# Antibody substitutions against a Chitinophagaceae plasmid stabilization system protein

Target: MPYKLVYFDEVKQDIKEAKEWYRLQLKGLEKRFAQDIKTTILRLKERPTVHAIRYKNVRIAHPDIFPYAIHFYIDESSQTIVITAITHNSRNPIFSQKRT

Starting Fv, with heavy (HC) and light (LC) chains each numbered sequentially: VH: QVQLVQSGAEVKKPGSSVKVSCKASGYTFKLYAIHWVRQAPGQGLEWIGWIFAFIGMTEYNEKFKGKATITADESTNTAYMELSSLRSEDTAVYYCARKEGGKGLAYWGQGTLVTVSS VL: DIQMTQSPSTLSASVGDRVTITCRSSQSLLDDYGDNYFEWYQQKPGKAPKLLIYKASNLASGVPARFSGSGSGTEFTLTISSLQPDDFATYYCFQDFTLAATFGQGTKVEVK

Structure prediction before any mutation:
């Protein structure tokens, strides 16, 4: 059965901030970033359990190109993948853990 | 303070190669692109390419593809540009530069003169 | 490849003159956010270039108010309202609208 995708509201801001930062560095990088995130989310939706639990009930998937982490958990009762954060790898992980 | 310090002048023979360094300080090196620009004597500025170490990406001016190779070493906060198969037309001052976020190339190295003579 | 064409190539002027330099790009440099990915640089012999104007019209830090930039899309202008002795230099336009950047060929402002 296909998983439903739900995003924490903070994830929209996470993406917006990253895209703006890349756009200001080099025009076009924000589009490559967004596509890398999109393809990674599509892959984790197909096979979410290949990603080990890293803290609490949260798993991490990594995009192919950009050094980010997509934080998510699986709610099996509703067949839902909940995206909780999208952070670059050098961020302090305590911020994303606090969301859950 | 953001600072870009380049290696010293080089004198090279045609057909050889040269590697110019650009050591960065005063910021998180891997998070910003380093651009390379050249200027032949009496000529204008030519953009060569950039490297963005954080994402492991480079981009080159088509003219310099196969001629220039841009690399970075995050452990030393240093970008490099290597020129191969040097010709007299490659005699130039070579600059590295970094963008000020949301603005232009605000930070420049001092330039490295590469002289190619027989 | 975005081509950048400056005019004039050389300009003779006297202290106190109003100086105007233009740059045309082969494609629009205006993004969806209203930003032009266009800059002006000043260079003196033996020195690295200096950023003057970014996003077509914003003065860089420490640049005298006599410098101004205007234009959008494909046509841009650098103006020096009253030329000073320090302003005799070569000026370059620059775009980084795509991942590959381009300089204009330069405009030399020299003593008349």
């Amino acid at each position: 059965m296909p998983y439903k995708l739900v995003y924490f509201d903070e994830v929209k801001q996470d993406i917006k901030e990253a895209k703006e930062w890349y756009r200001l560095q080099l025009k076009g990088l924000e589009k490559r970033f967004a596509q890398d995130i999109k393809t990674t989310i599509l892959r984790l939706k197909e096979r979410p359990t290949v990603h080990a639990i890293r803290y609490k009930n949260v798993r991490i998937a990594h995009p192919d190109i950009f050094p980010y982490a997509i934080h998510f958990y699986i709610d099996e009762s509703s067949q839902t993948i909940v995206i909780t954060a999208i952070t670059h790898n050098s961020r302090n992980p305590i911020f994303s853990q606090k969301r859950t | 303070q953001v600072q870009l310090v380049q290696s010293g002048a080089e004198v090279k023979k045609p057909g050889s190669s040269v590697k110019v360094s650009c050591k960065a300080s005063g910021y998180t090196f891997k998070l910003y692109a380093i651009h390379w620009v050249r200027q032949a004597p009496g000529q204008g500025l030519e953009w060569i390419g950039w490297i963005f170490a954080f994402i492991g990406m480079t981009e080159y001016n088509e003219k310099f593809k196969g001629k220039a190779t841009i690399t970075a070493d995050e452990s030393t906060n240093t970008a490099y540009m290597e020129l191969s198969s040097l010709r007299s037309e490659d005699t130039a001052v070579y600059y590295c530069a970094r963008k000020e976020g949301g603005k232009g190339l605000a930070y420049w190295g001092q330039g490295t003169l590469v002289t190619v003579s027989s | 490849d975005i081509q950048m064409t400056q005019s004039p190539s050389t300009l003779s002027a006297s202290v106190g003159d109003r100086v105007t330099i233009t740059c045309r790009s082969s494609q629009s440099l205006l993004d969806d956010y209203g930003d032009n990915y266009f800059e002006w640089y000043q260079q003196k012999p033996g020195k690295a270039p200096k950023l003057l104007i970014y996003k077509a019209s914003n003065l860089a830090s420490g640049v005298p108010a006599r410098f101004s930039g205007s234009g959008s899309g494909t046509e841009f202008t650098l103006t020096i309202s009253s030329l000073q002795p320090d302003d005799f230099a070569t000026y370059y336009c620059f775009q980084d609208f795509t991942l590959a950047a381009t300089f204009g060929q330069g405009t030399k402002v020299e003593v008349k």

All structures and binding outcomes here are computed predictions, and none has been measured.

## LC p.Leu99Phe

LC Leu99, in CDR-L3, packs against target Gly28, Leu29 and Arg32. What does phenylalanine here do to predicted affinity?

It reduces it sharply. No reliable pose emerges, so the ring may be hard to accommodate in this parent.

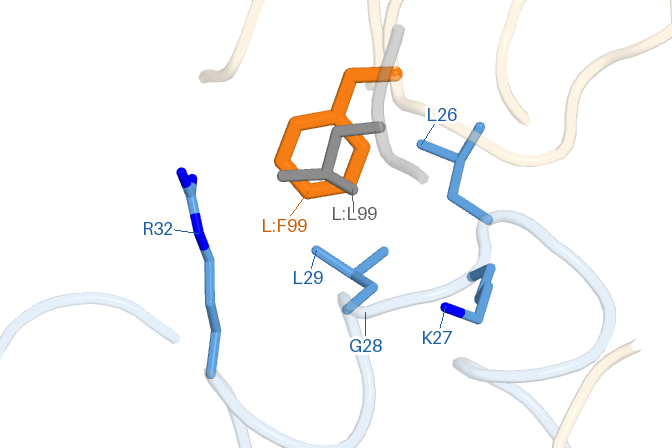
LC p.Leu99Phe beside target residues 26–29 and Arg32, with the old side chain gray, the new one orange and the target blue. These views use one predicted model apiece and draw its polar contacts as dashes; only those that persist from model to model count as bonds in the text.

## LC p.Tyr33Gly/p.Leu99Ile

LC Tyr33, in CDR-L1, rests against target Arg23, and LC Leu99 meets Gly28, Leu29 and Arg32. Does this pair of substitutions improve predicted binding?

No, it is a large regression, with no dependable pose. Glycine could loosen its loop and isoleucine's branching could hinder packing, but their effects cannot be separated.

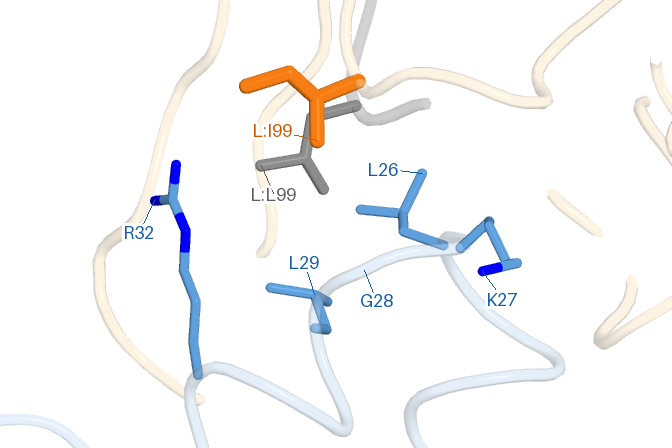
LC p.Leu99Ile, overlaid on the parent's pose, near target residues 26–29 and Arg32.

## LC p.Asp96Asn

LC Asp96, in CDR-L3, only grazes target Lys27. Is asparagine tolerated without loss of predicted affinity?

No, much is lost, and the model cannot place the binder confidently. So slight a contact hardly explains this; the charge may support the loop or attract the basic target patch.

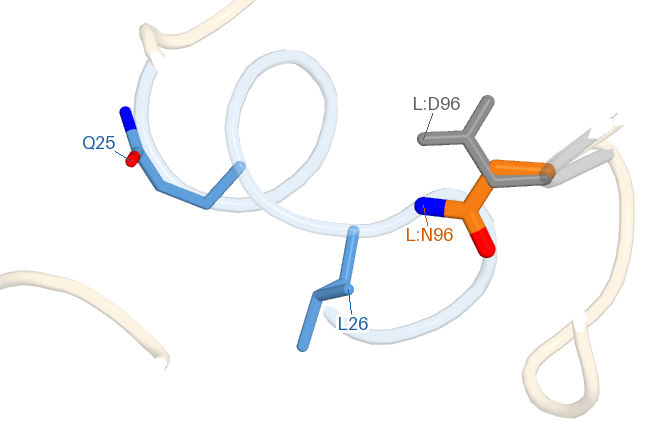
LC p.Asp96Asn, overlaid on the parent's pose, near target Gln25 and Leu26.

## HC p.Gly101Ala

HC Gly101, in CDR-H3, brushes target Gln25. Is predicted binding better with alanine, or not?

Better, yes, and this variant becomes the parent. Alanine lightly touches target Leu24 as well as Gln25. With so little added contact, the benefit may come from a less flexible loop.

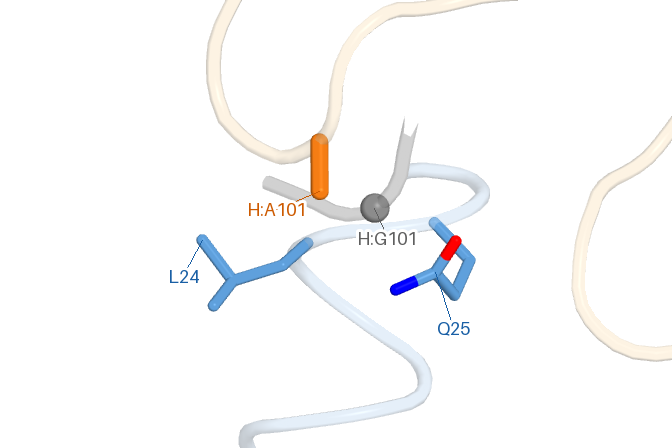
HC p.Gly101Ala beside target Leu24 and Gln25.

## LC p.Leu99Gln

In this parent, LC Leu99 lies against target Leu26, Gly28, Leu29 and Arg32. Does glutamine make the modelled binding stronger?

No, it is far weaker, and no convincing pose is found. A polar amide probably suits this largely nonpolar patch poorly.

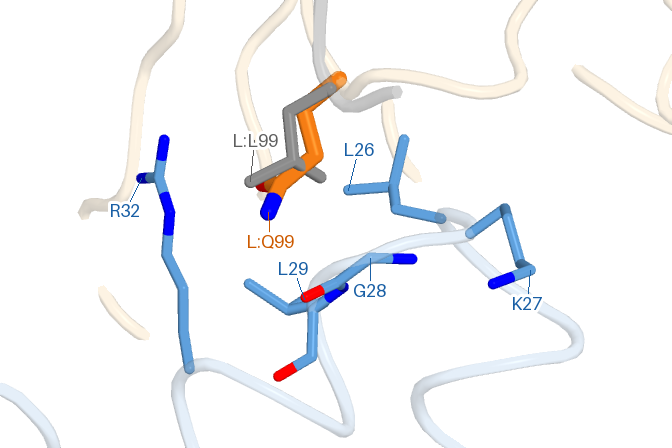
LC p.Leu99Gln, overlaid on the parent's pose, near target residues 26–29 and Arg32.

## HC p.Ile55Tyr

HC Ile55, in CDR-H2, nestles among target Tyr22, Leu29, Phe66 and Pro67. How does tyrosine affect predicted affinity?

It lowers it greatly, leaving the pose uncertain. The longer, hydroxyl-tipped ring may not fit this hydrophobic cluster.

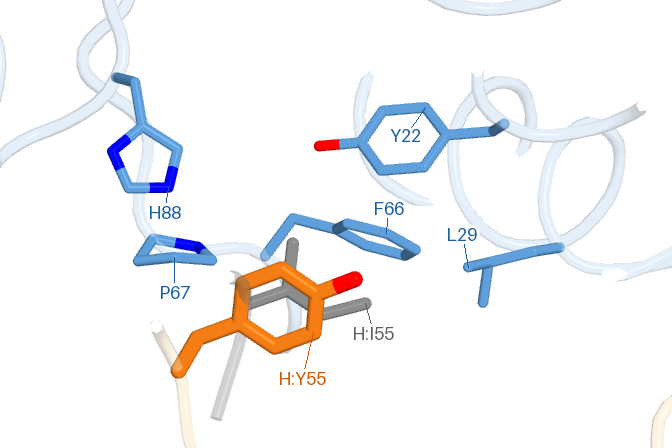
HC p.Ile55Tyr, overlaid on the parent's pose, near target Tyr22, Leu29, Phe66, Pro67 and His88.

## HC p.Tyr32Gly

HC Tyr32, in CDR-H1, makes glancing contact with target Gln25. Does glycine represent an improvement in predicted binding?

No, binding is about the same, and the parent stays. Glycine makes no lasting contact, while HC Phe54 gains packing with target Pro67 and HC Met57 with Arg32. The tyrosine ring seems dispensable.

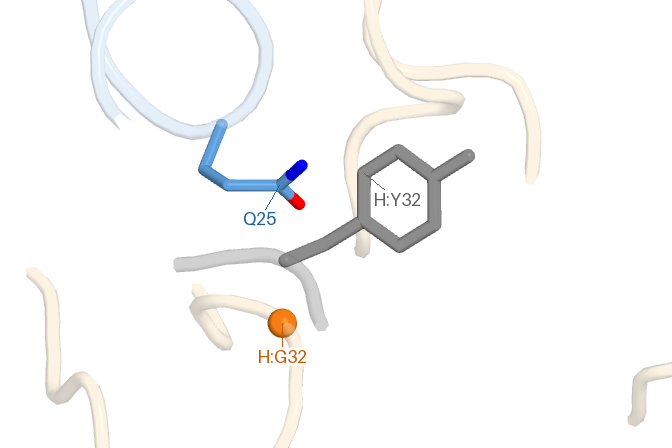
HC p.Tyr32Gly beside target Gln25.

## HC p.Phe54Glu

HC Phe54, in CDR-H2, packs against target Trp21, Tyr22 and His88. Is glutamate tolerated without loss of predicted affinity?

Yes, affinity even improves, making this the new parent. Glutamate hydrogen-bonds to target Tyr22 and His88 and packs against Pro67 and His88, although HC Ile55 loses Tyr22 and Pro67. The carboxylate probably satisfies polar groups that phenylalanine could only cover.

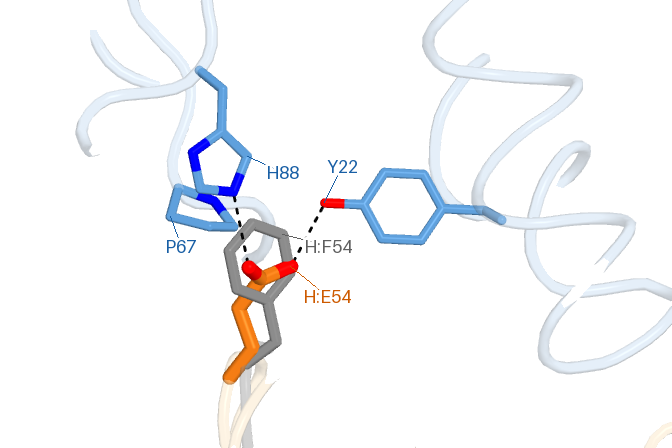
HC p.Phe54Glu near target Tyr22, Pro67 and His88, with the parent overlaid on the variant's pose.

## LC p.Tyr33Pro/p.Leu99Phe

LC Tyr33 leans on target Arg23, while LC Leu99 now contacts Leu26, Gly28 and Arg32. Is predicted binding better after both substitutions?

Yes, and both are carried forward. Pro33 has no consistent target contact, and Phe99 covers Gly28, Leu29 and Arg32. HC Ile55 gains target Ile65, but it and HC Met57 lose Leu29, and HC Phe52 loses Gln25.

Phenylalanine alone fared badly in the starting design, so its fit seems to depend on context. Proline may reshape CDR-L1, but the two inherited HC substitutions could also matter, and neither new residue can take sole credit.

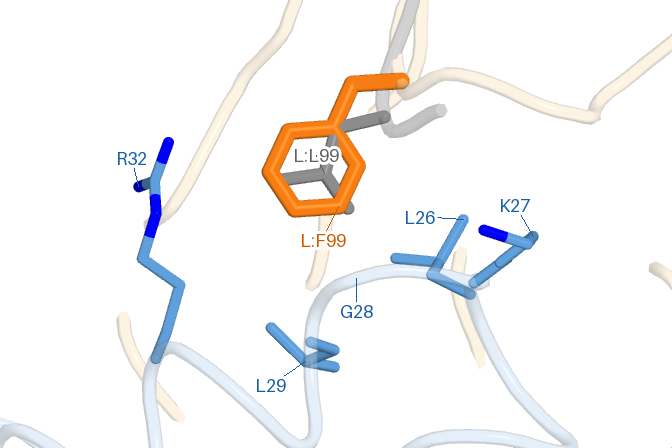
LC p.Leu99Phe beside target residues 26–29 and Arg32.

## LC p.Asp31Ser

LC Asp31, in CDR-L1, sits against target Lys27. Does serine make the antibody bind better in the model?

No, it binds far worse, without a trustworthy pose. Losing a negative charge near target Lys27 and Arg23 is a plausible cause.

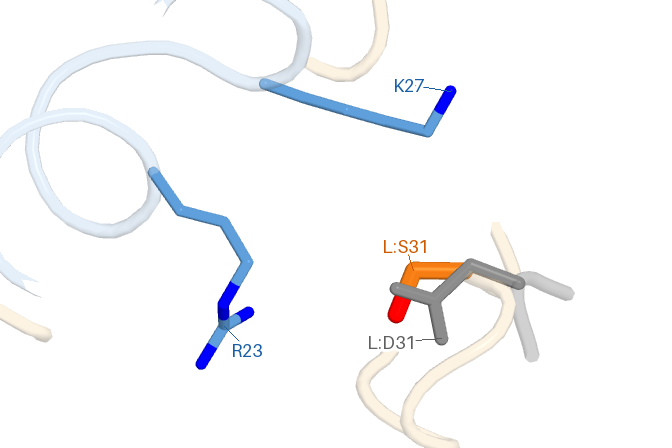
LC p.Asp31Ser near target Arg23 and Lys27.

## LC p.Tyr37Asn

LC Tyr37, in CDR-L1, hydrogen-bonds to target Arg23 and packs against Lys27. What does asparagine do to predicted affinity?

It reduces it. Asparagine only skims Lys27 and is probably too short to do either job. A new hydrogen bond from HC Lys99 to the target Leu24 backbone and packing of LC Pro33 against Arg23 do not compensate.

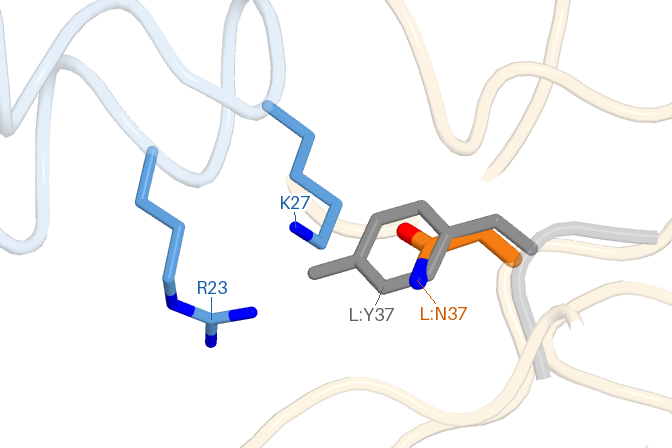
LC p.Tyr37Asn near target Arg23 and Lys27.

## HC p.Leu31His with LC p.Tyr37Asn

HC Leu31, in CDR-H1, lightly touches target Trp21, Gln25 and His88, while LC Tyr37 holds Arg23 and Lys27. Does this variant improve predicted binding?

No, it is a regression. HC His31 reaches target Arg91, HC Ile55 regains Leu29 and LC Pro33 meets Arg23, but LC Asn37 again only grazes Lys27. Since asparagine alone is harmful, it probably accounts for the loss.

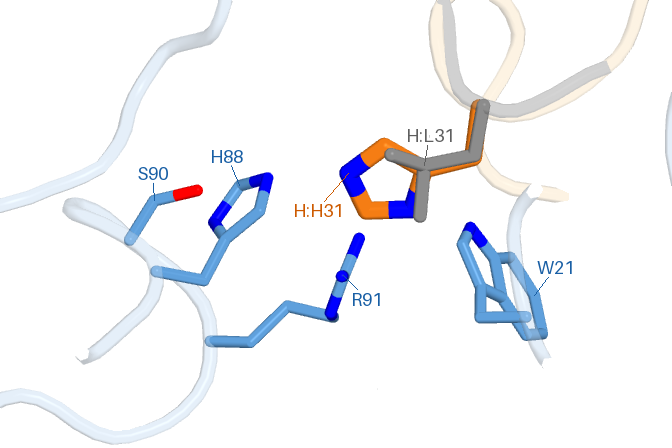
HC p.Leu31His near target Trp21, His88, Ser90 and Arg91.

## LC p.Asp35Glu

LC Asp35, in CDR-L1, forms a salt bridge with target Arg23. Is glutamate tolerated without loss of predicted affinity?

Yes, with affinity essentially unchanged, so the parent stays. The bridge persists, and LC Asp31 gains one with target Lys27. Either length of acidic side chain appears to serve.

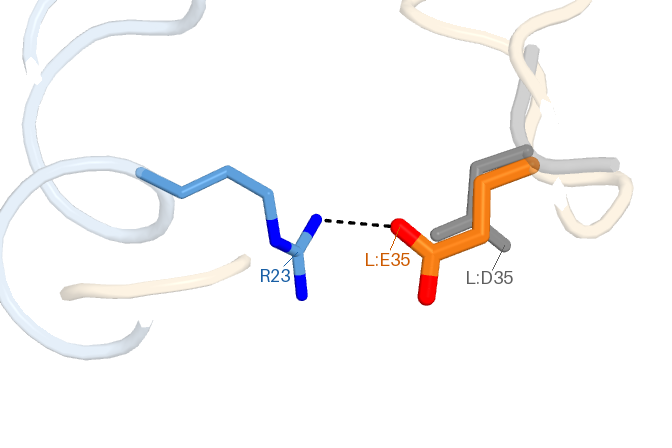
LC p.Asp35Glu beside target Arg23.

## HC p.Leu31Ile

HC Leu31 has only faint contact with target Trp21, Gln25 and His88. Is predicted binding better with isoleucine, or not?

Not better; it is about level, and leucine is kept. Isoleucine packs against Trp21, while HC Phe52 gains contact with Gln25 and HC Glu54 with His88. These additions bring no evident benefit, perhaps because position 31 is peripheral.

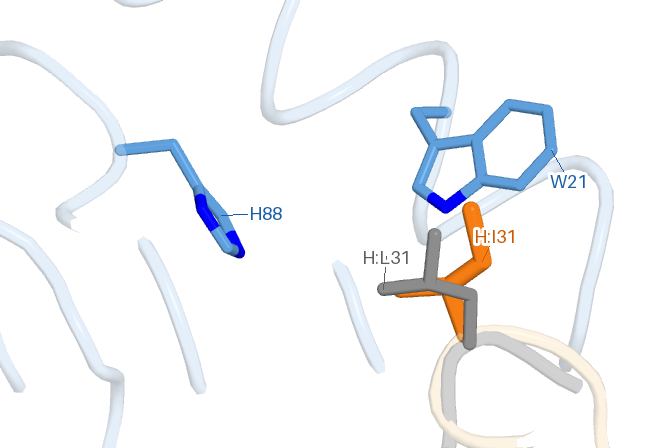
HC p.Leu31Ile near target Trp21 and His88.

## LC p.Phe99Ala

LC Phe99 covers target Gly28, Leu29 and Arg32. Does alanine strengthen the modelled binding?

No, binding falls steeply. Alanine keeps no stable contact, and renewed packing of HC Phe52 with target Gln25 and HC Ile55 with Leu29 cannot make up for it. A methyl group is probably too small to cover this patch.

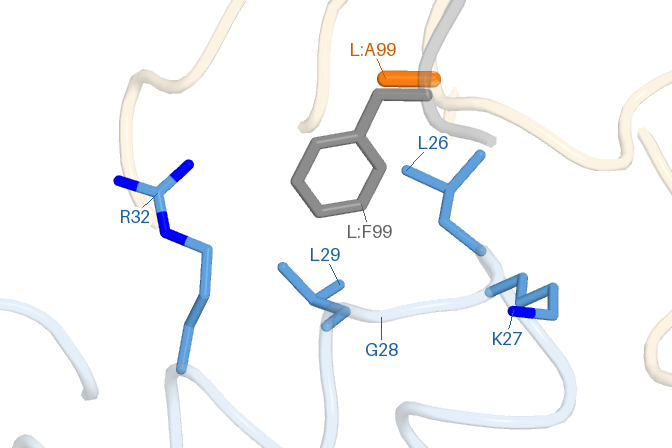
LC p.Phe99Ala near target residues 26–29 and Arg32.

## LC p.Phe97Tyr

LC Phe97, in CDR-L3, lies against target Lys27. What does tyrosine do to predicted affinity?

It leaves it about the same, and the parent is retained. Tyrosine also packs against Lys27, suggesting that the ring does the work and the hydroxyl adds little.

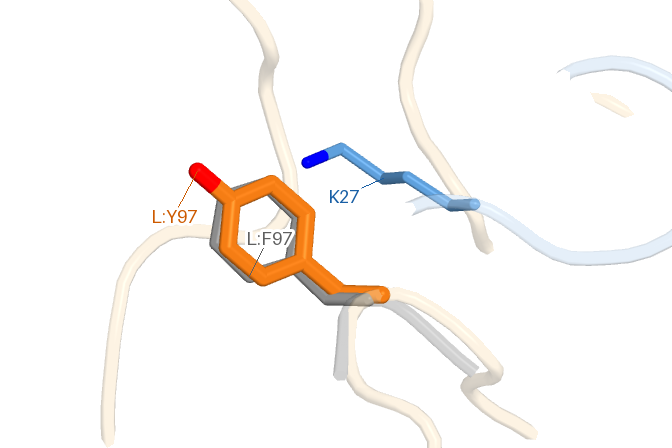
LC p.Phe97Tyr beside target Lys27.

## The resulting design

The best design carries HC p.Phe54Glu/p.Gly101Ala and LC p.Tyr33Pro/p.Leu99Phe. Its predicted binding is far better than the starting design's, with moderate confidence in the modelled interface.

Sequence: VH: QVQLVQSGAEVKKPGSSVKVSCKASGYTFKLYAIHWVRQAPGQGLEWIGWIFAEIGMTEYNEKFKGKATITADESTNTAYMELSSLRSEDTAVYYCARKEAGKGLAYWGQGTLVTVSS VL: DIQMTQSPSTLSASVGDRVTITCRSSQSLLDDPGDNYFEWYQQKPGKAPKLLIYKASNLASGVPARFSGSGSGTEFTLTISSLQPDDFATYYCFQDFTFAATFGQGTKVEVK

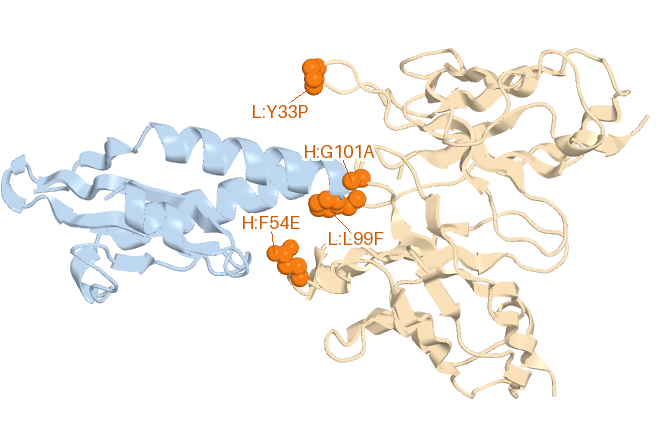
The whole final complex, with the target pale blue, the binder pale orange and side chains that differ from the start as orange spheres.

## What this target wants

Around target Arg23 and Lys27, the predictions favor acidic and aromatic partners: aspartate at LC 31 and 96, either acid at LC 35, tyrosine at LC 37, and phenylalanine or tyrosine at LC 97. They disfavor neutralizing LC 31 or 96 and shortening LC 37 to asparagine.

At target Gly28, Leu29 and Arg32, they favor a sizeable hydrophobic residue at LC 99 over alanine or glutamine. Phenylalanine succeeds only alongside LC Pro33 and the two HC substitutions, so these are best kept together.

On the heavy chain, the predictions favor Glu54 for hydrogen bonds to target Tyr22 and His88, Ile55 rather than tyrosine against Ile65 and Phe66, and Ala101 beside Gly102, whose backbone hydrogen-bonds to that of target Leu24. HC Ala33, Trp50 and Phe52 surround target Leu26 in the model, though none is varied here. Substitutions at HC 31 and 32 bring no predicted gain.